# A two-helix minibinder against a phasin domain

The starting design is a 94-residue minibinder whose two helices lie along a largely helical target, a phasin domain-containing protein from Gammaproteobacteria. Every structure here, and every conclusion about binding, is computed rather than measured.

Target sequence: MLHSNILRCTINLFGEFDMTNINIEEMNENMNKIGQSAYSAAKALYTMNTNAVEQLFDQQIAMATLGMETMTSQIQLLSSAKGYQAIVDGQADIVSDLSSKTQGIARNTFDILNETKEDATAWAEDVAKEAADNNPMVKAA

Starting design: SEEEEEFEEKFIEELLEIEKEFAEAVSKEWKDLFKEIAELGKEFAESDEDGEEVEFAFEAFKILVKSEEKFFEIFSDVIDKLLEAIKEAKKKIE

The predicted pose of the binder on its target:
């Protein structure tokens, strides 16, 4: 059933993963203070985000495929089933398969978002540490 | 019986309607996703500003996250509707 903990965690994580937590303006100011390492920090952030986008798009393809497979199964059931009981039992099988596969995609998506959140947090901490190390006034405060 | 046949036909009609709504919702969200991605790509191609690559990457990420959330809602809704219809159908068999 789609009441599984992993699906609910994935949906809740969508609500928490707001890119406004990454302040691009503040990041740019820190890069100006850090000097030559700013290019490396920006490139790492871009690469991290591009990888997450690619992985999320793969999950979108998986969802589309699952939707099409489910619709095909429905058509085959209704066109070939012999009697009402067979249709009811077949529908139960289709829904069970759909639910199981949807939960798998949700787990993959949760893993992608959680890894991206962890990587972004670590990146932000590294940038803040570099800014503090290069500005003794900030570190003394 | 005639009452049984009417219930069975109503169940089949309900299934078809649920599947129609599912197909329409999925198709609409795919169209919306590709439209948003295409518009973002056009804005990026027309931009002369350096550094916009990071902003475009963030916007693409946000678009995909929002789209995935909508798809999970659509799939969850269809599964719940199908389960309820099956539950009612099994009661009538007994």
């Amino acid at each position: 059933m789609l009441h599984s903990n992993i699906l609910r965690c994935t949906i809740n994580l969508f609500g928490e993963f707001d890119m406004t937590n990454i302040n691009i303006e503040e990041m740019n100011e820190n890069m100006n203070k850090i000097g030559q390492s700013a290019y490396s920090a920006a490139k790492a952030l871009y690469t991290m985000n591009t990888n997450a986008v690619e992985q999320l798009f793969d999950q979108q393809i998986a969802m589309a495929t699952l939707g099409m497979e489910t619709m095909t199964s429905q058509i085959q059931l209704l066109s070939s089933a012999k009697g009402y009981q067979a249709i009811v039992d077949g529908q139960a099988d289709i829904v069970s398969d759909l639910s199981s596969k949807t939960q798998g995609i949700a787990r993959n998506t949760f893993d992608i978002l959680n890894e991206t959140k962890e990587d972004a947090t670590a990146w932000a901490e590294d940038v803040a540490k570099e800014a503090a190390d290069n500005n003794p006034m900030v570190k003394a405060a | 019986s005639e009452e049984e046949e009417e219930f069975e036909e109503k169940f089949i009609e309900e299934l078809l309607e649920i599947e129609k709504e599912f197909a329409e919702a999925v198709s609409k969200e795919w169209k919306d996703l590709f439209k948003e991605i295409a518009e973002l790509g056009k804005e990026f191609a027309e931009s002369d500003e350096d550094g916009e690559e990071v902003e475009f990457a963030f916007e693409a990420f946000k678009i995909l996250v929002k789209s995935e959330e909508k798809f999970f809602e659509i799939f969850s809704d269809v599964i719940d509707k199908l389960l309820e219809a099956i539950k009612e159908a099994k009661k009538k068999i007994e």

Binder helix 1 runs from target Tyr84 past Gln74 to Gln60. Helix 2 returns from target Tyr46 past Met63 and Leu98 to Val88. Each design modifies the current lead, initially this starting design, and is compared with it.

## The ends and middle of the interface

Problem: Do Phe11 to Tyr, Leu15 to Ala and Phe71 to Tyr push predicted affinity up or down?

Solution: Down. On helix 1, Tyr11 keeps its contacts with target Tyr84 and Val88 and adds a hydrogen bond to Gln91, but Ala15 hardly reaches that glutamine, which leucine covered. On helix 2, Tyr71 retains target Gln60 and Met63. The lost packing may outweigh the new bond.

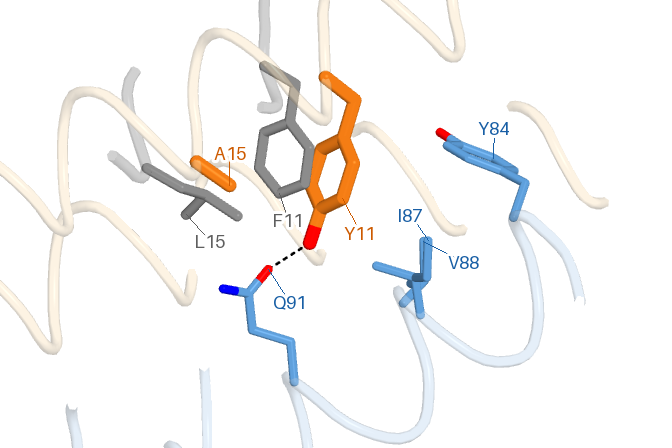
Phe11 to Tyr and Leu15 to Ala near target Tyr84, Val88 and Gln91, with old side chains gray, new ones orange and target residues blue. In every panel, a dashed line is a polar contact in that particular model; the discussion ignores those that don't recur across predictions.

Problem: What is the predicted effect of Trp30 to Phe and Ala89 to Ile on binding?

Solution: Negative, strongly so. The smaller ring at helix 1 position 30 keeps target Ala64 but loses Gln60. Late in helix 2, Ile89 adds target Tyr84 to its Val88 contact, while binder Ile86 and Ile93 lose contacts, perhaps because the bulkier residue displaces them.

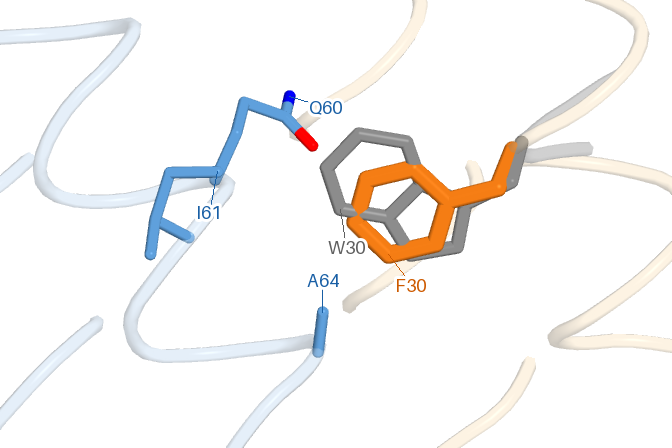
Trp30 to Phe beside target Gln60 and Ala64.

Problem: Do Phe71 to Val and Phe72 to Met leave predicted affinity intact?

Solution: Yes, essentially. Midway along helix 2, Val71 keeps target Met63 but loses Gln60. Met72 holds target Leu7, Met63 and Ala106, giving up Phe14, Thr102, Ile105 and Thr109. Flexible, nonpolar methionine may substitute adequately for the ring. The current lead stays.

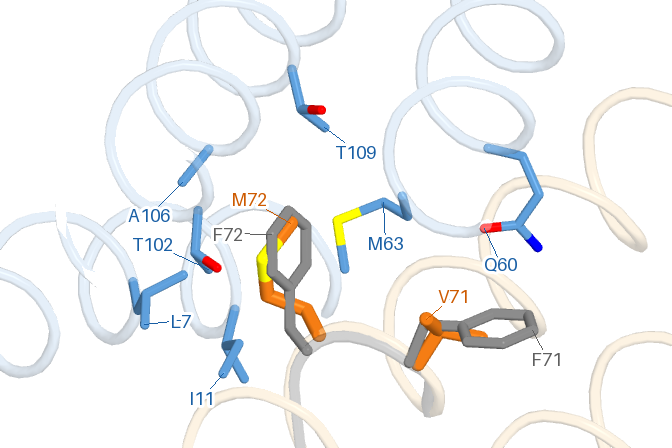
Phe71 to Val and Phe72 to Met near target Gln60, Met63 and Ala106.

Problem: Does the design with Val54 to Leu and Ile93 to Met gain or lose predicted affinity?

Solution: It gains affinity. Early in helix 2, Leu54 rests against target Leu45 and Tyr46, which the shorter valine only grazed. At the other end, Met93 meets target Tyr84, Gln85 and Val88 as isoleucine did. Leucine's reach is a plausible cause, though untested alone. Both substitutions carry forward in the new lead.

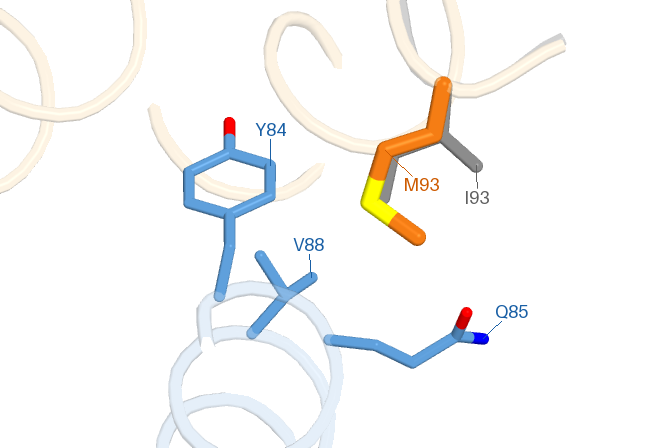
Ile93 to Met beside target Tyr84, Gln85 and Val88.

## Contacts along both binder helices

Problem: Which way do Leu15 to Lys, Glu19 to Met and Leu54 to Ile move predicted affinity?

Solution: Down. On helix 1, Lys15 keeps touching target Gln91 and adds hydrogen bonds to it and Gln74, while Met19 retains Gln74 but loses Met71. Ile54 trades target Leu45 for Ala42, keeping Tyr46. The new polar bonds may not repay the altered nonpolar packing.

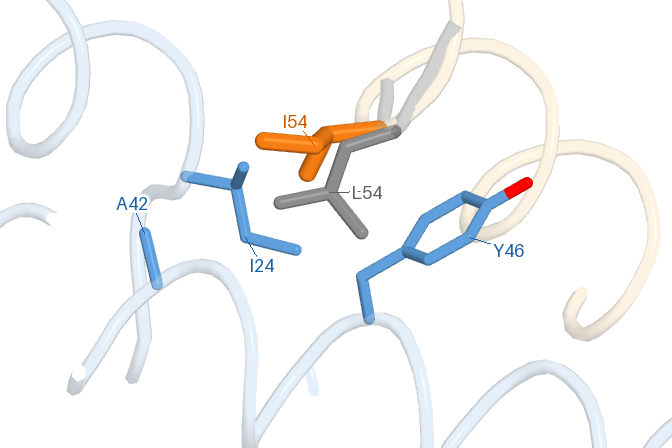
Leu54 to Ile near target Ala42 and Tyr46, with the old binder laid onto the new pose.

Problem: What is the expected effect on binding of Phe7 to Tyr, Trp30 to Val and Phe75 to Val?

Solution: Negative. Early in helix 1, Tyr7 preserves the contact with target Tyr84. Val30 loses target Gln60 and scarcely reaches Ala64. On helix 2, Val75 keeps target Leu98 and Thr102 but leaves Met63, Leu66 and Gly67. Replacing large rings with valine probably leaves gaps.

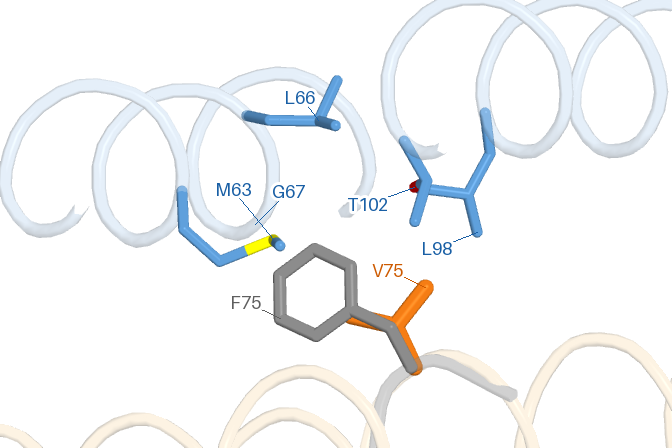
Phe75 to Val among target Met63, Leu66, Gly67, Leu98 and Thr102.

Problem: Does predicted affinity survive Leu16 to Tyr, Phe72 to Trp and Met93 to Glu unchanged?

Solution: No, it drops. Helix 1's Tyr16 loses target Leu78 and finds no stable partner. Trp72, despite its size, keeps only target Thr102 and Ala106, losing Met63, Ile105 and Thr109. Glu93 exchanges packing on target Tyr84, Gln85 and Val88 for a hydrogen bond to Gln85. Any of these losses could contribute.

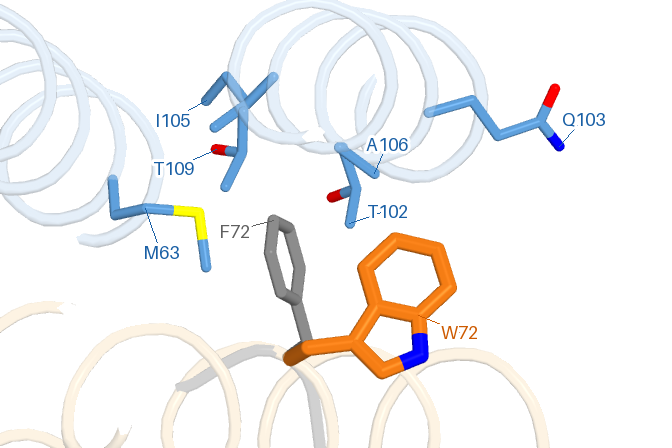
Phe72 to Trp near target Met63, Thr102 and Ala106.

Problem: Is affinity predicted to be gained or lost with Leu33 to Trp, Leu64 to Ile and Phe75 to Tyr?

Solution: Neither; it is roughly conserved. Late in helix 1, Trp33 lies against target Phe57 and Gln60, where leucine only brushed Gln60. On helix 2, Ile64 keeps target Leu56 and Phe57 but loses Val53. Tyr75 preserves the ring's packing except at target Thr102, and hydrogen-bonds to the backbone of Met63 and Gly67. Gains and losses may cancel, and the current lead stays.

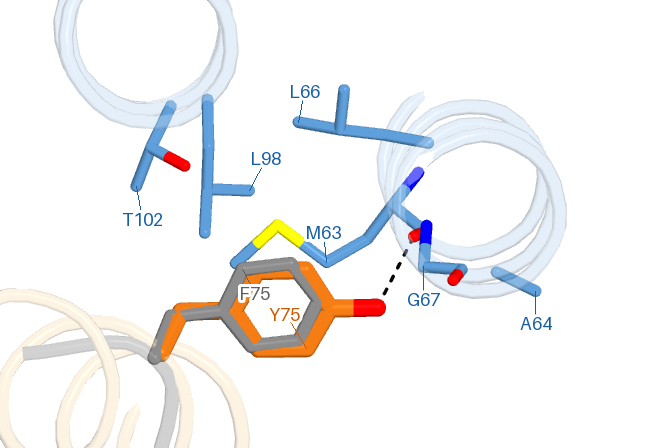
Phe75 to Tyr beside target Met63, Leu66, Gly67 and Leu98.

## The face of binder helix 2

Problem: Do Phe58 to Arg, Glu68 to Gln and Ile79 to Glu raise or lower predicted affinity?

Solution: They lower it. Phe58 only skimmed target Asn49, whereas Arg58 bonds to the Thr20 backbone. Gln68 keeps the hydrogen bond to target Thr109 and adds one to Gln60, but stops packing against either. Glu79 retains target Leu98 and Ser99 and bonds to His3 and Thr102. Stripping water from a charge beside a leucine may cost more than those bonds return.

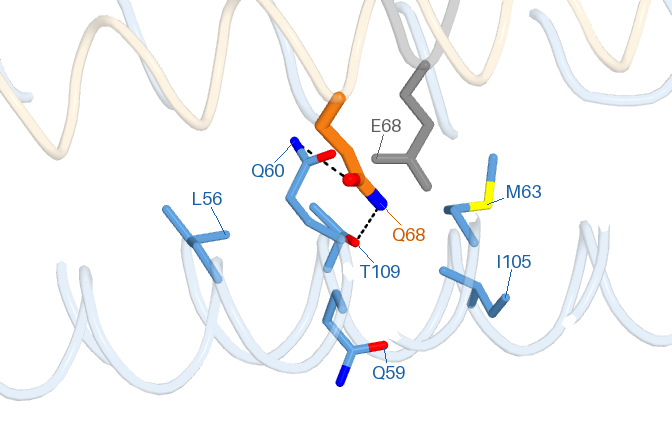
Glu68 to Gln near target Gln60 and Thr109.

Problem: How are Phe22 to Ala and Glu68 to Lys predicted to affect binding?

Solution: Negatively, by a wide margin. On helix 1, Ala22 cannot reach target Gly67 and Met71, which the ring covered. Lys68 lies against target Leu56, Gln60 and Thr109 but loses the Thr109 hydrogen bond; unlike glutamate, its side chain cannot accept one. Either loss could dominate.

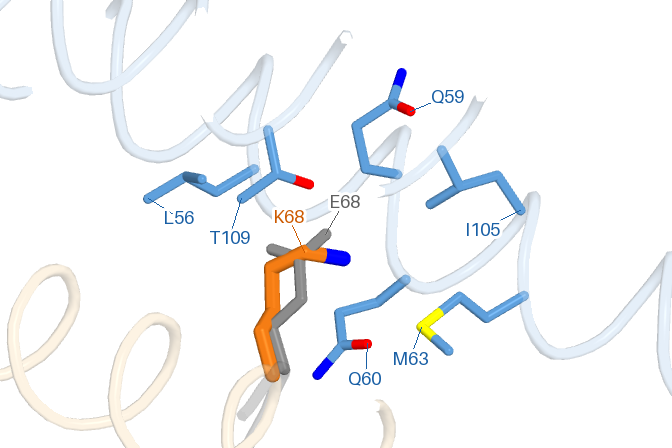
Glu68 to Lys near target Leu56, Gln60 and Thr109.

Problem: Is predicted affinity intact after Phe58 to Tyr, Phe71 to Leu and Leu83 to Ile?

Solution: Yes, more or less. Tyr58 stays marginal beside target Asn49, and Ile83 touches Val95 as leucine did. Leu71, like valine earlier, keeps target Met63 and loses Gln60, suggesting that a ring is optional here. The current lead stays.

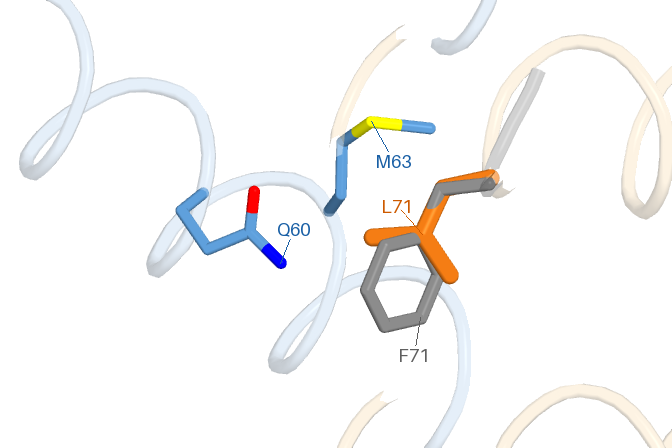
Phe71 to Leu beside target Gln60 and Met63.

Problem: Does the design with Glu8 to Val and Phe72 to Leu gain or lose predicted affinity?

Solution: It loses affinity. On helix 1, Val8 keeps the contact with target Tyr84. Leu72 retains target Met63 and Ala106 and picks up Leu7, but loses Thr102, Ile105 and Thr109. Methionine had the same partners in a design that held level, so these contacts alone do not explain the drop.

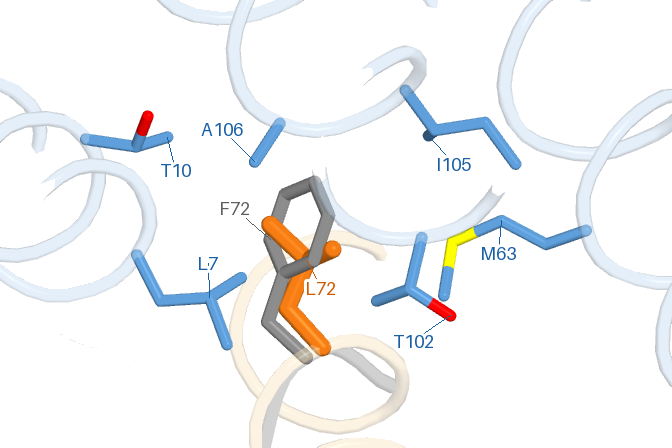
Phe72 to Leu near target Leu7, Met63 and Ala106, with the old binder laid onto the new pose.

Problem: Do Ala57 to His and Phe72 to Asn send predicted affinity up or down?

Solution: Down. His57 keeps alanine's contact with target Tyr46 and backbone hydrogen bond to Asn49, and adds Thr50. Asn72 only grazes target Met63, Thr102 and Ala106. A short polar side chain probably fills this largely nonpolar site poorly.

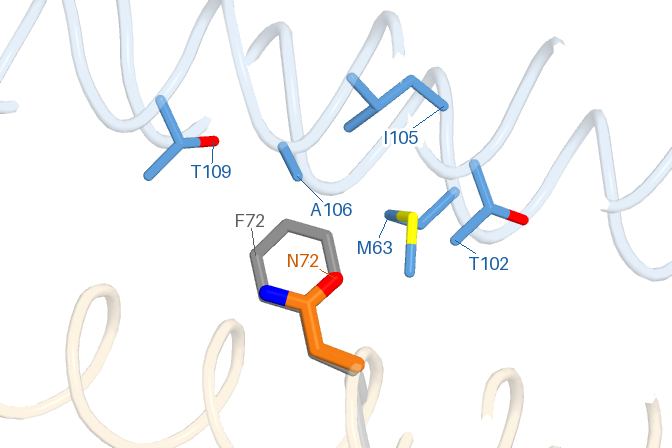
Phe72 to Asn near target Met63, Thr102 and Ala106.

Problem: What is the predicted effect of Ala57 to Leu and Phe72 to Thr on binding?

Solution: Negative. Leu57 touches target Tyr46 and Asn49 but loses the backbone bond, while Thr72 retains just a faint contact with Met63. As in the previous design, binder Phe61 loses target Val53, so crowding at position 57 may compound the gap at 72.

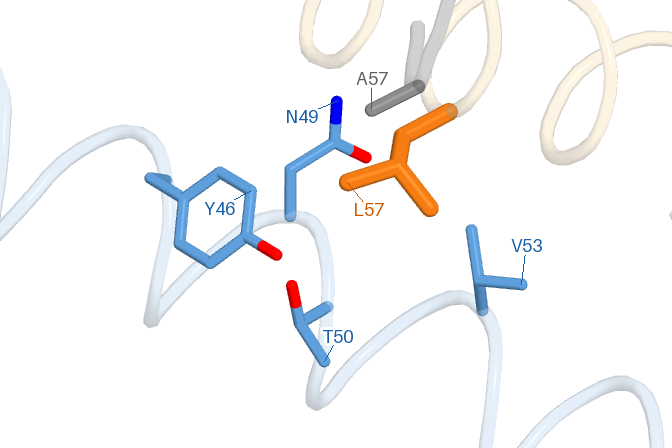
Ala57 to Leu among target Tyr46, Asn49 and Val53.

## Around target Gln74 to Ser99

Problem: Do Ile79 to Val and Lys90 to Ala preserve predicted affinity?

Solution: No, it falls sharply. On helix 2, Val79 still meets target Leu98 and Ser99, but Ala90 loses the Val88 contact that lysine's long chain made. Binder Leu16 also leaves target Leu78. These modest changes do not readily explain so large a drop.

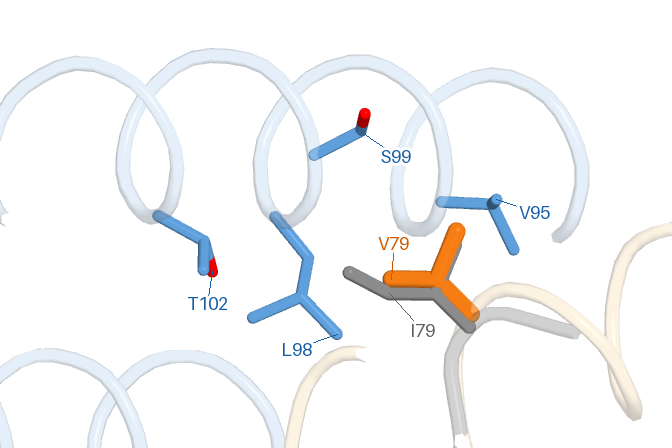
Ile79 to Val near target Leu98 and Ser99.

Problem: Is predicted affinity gained or lost with Leu15 to Ile, Glu19 to Asn and Val78 to Tyr?

Solution: It is gained. Ile15 keeps target Gln91, and Asn19 keeps Met71 and Gln74 while adding a hydrogen bond to Gln74. On helix 2, Val78 hardly reached target Leu98; Tyr78 lies against Leu98 and Met71 and also bonds to Gln74. Adding polar bonds along with packing may be what helps, though no substitution is isolated. All three carry forward in the new lead.

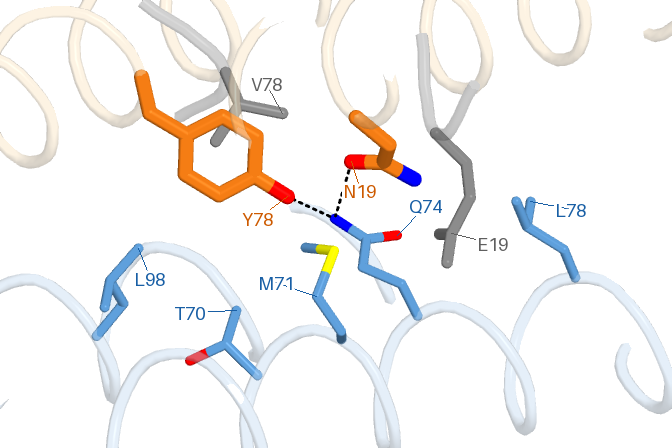
Glu19 to Asn and Val78 to Tyr around target Met71, Gln74 and Leu98.

Problem: Do Ile12 to Lys and Glu53 to Arg push predicted affinity up or down?

Solution: Neither, it seems. On helix 1, Lys12 preserves the contact with target Ile87, probably through its hydrocarbon stem. Early in helix 2, Arg53 hydrogen-bonds to target Tyr46, which glutamate only brushed, without evident benefit. The current lead stays.

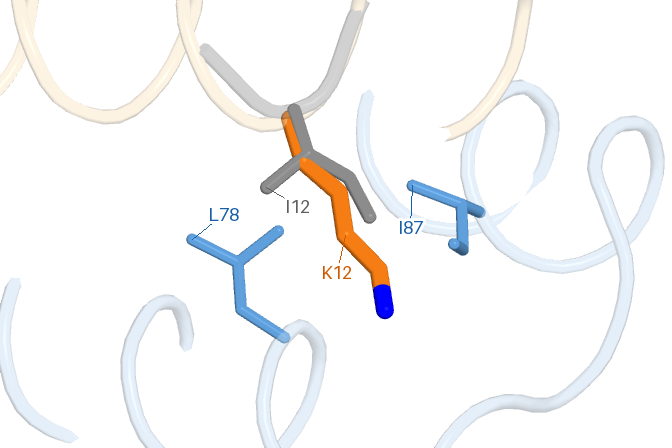
Ile12 to Lys near target Leu78 and Ile87.

## What the target wants

The best design overall carries Leu15 to Ile, Glu19 to Asn, Val54 to Leu, Val78 to Tyr and Ile93 to Met. It is predicted to bind better than the starting design, with a confidently modelled interface.

Final design: SEEEEEFEEKFIEEILEINKEFAEAVSKEWKDLFKEIAELGKEFAESDEDGEELEFAFEAFKILVKSEEKFFEIFSDYIDKLLEAIKEAKKKME

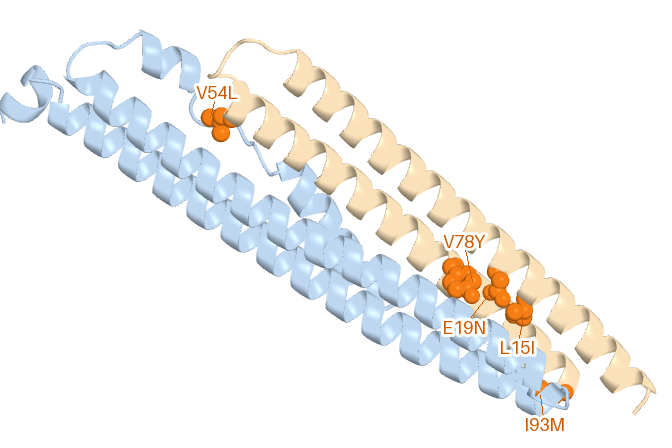
The final complex, with the target pale blue, the binder pale orange and side chains that differ from the start as orange spheres.

Because substitutions came in groups, single-position preferences are inferences. The predictions favor large rings at binder positions 22, 30 and 75, over the target stretch from Gln60 to Met71. Position 72, facing target Met63 and Ala106, suits phenylalanine or possibly methionine, while 71 accepts smaller nonpolar residues.

They also favor nonpolar packing from binder Leu54 on target Leu45 and Tyr46, Ile15 on Gln91, Ile79 on Leu98, and Lys90's stem and Met93 on Val88. The favored polar links join binder Asn19 and Tyr78 to target Gln74, and binder Glu68 to target Thr109.

The predictions argue against shrinking the rings at binder positions 22, 30 and 75, placing short polar residues at 72, enlarging Ala57 or Ala89, and trading packing for hydrogen bonds.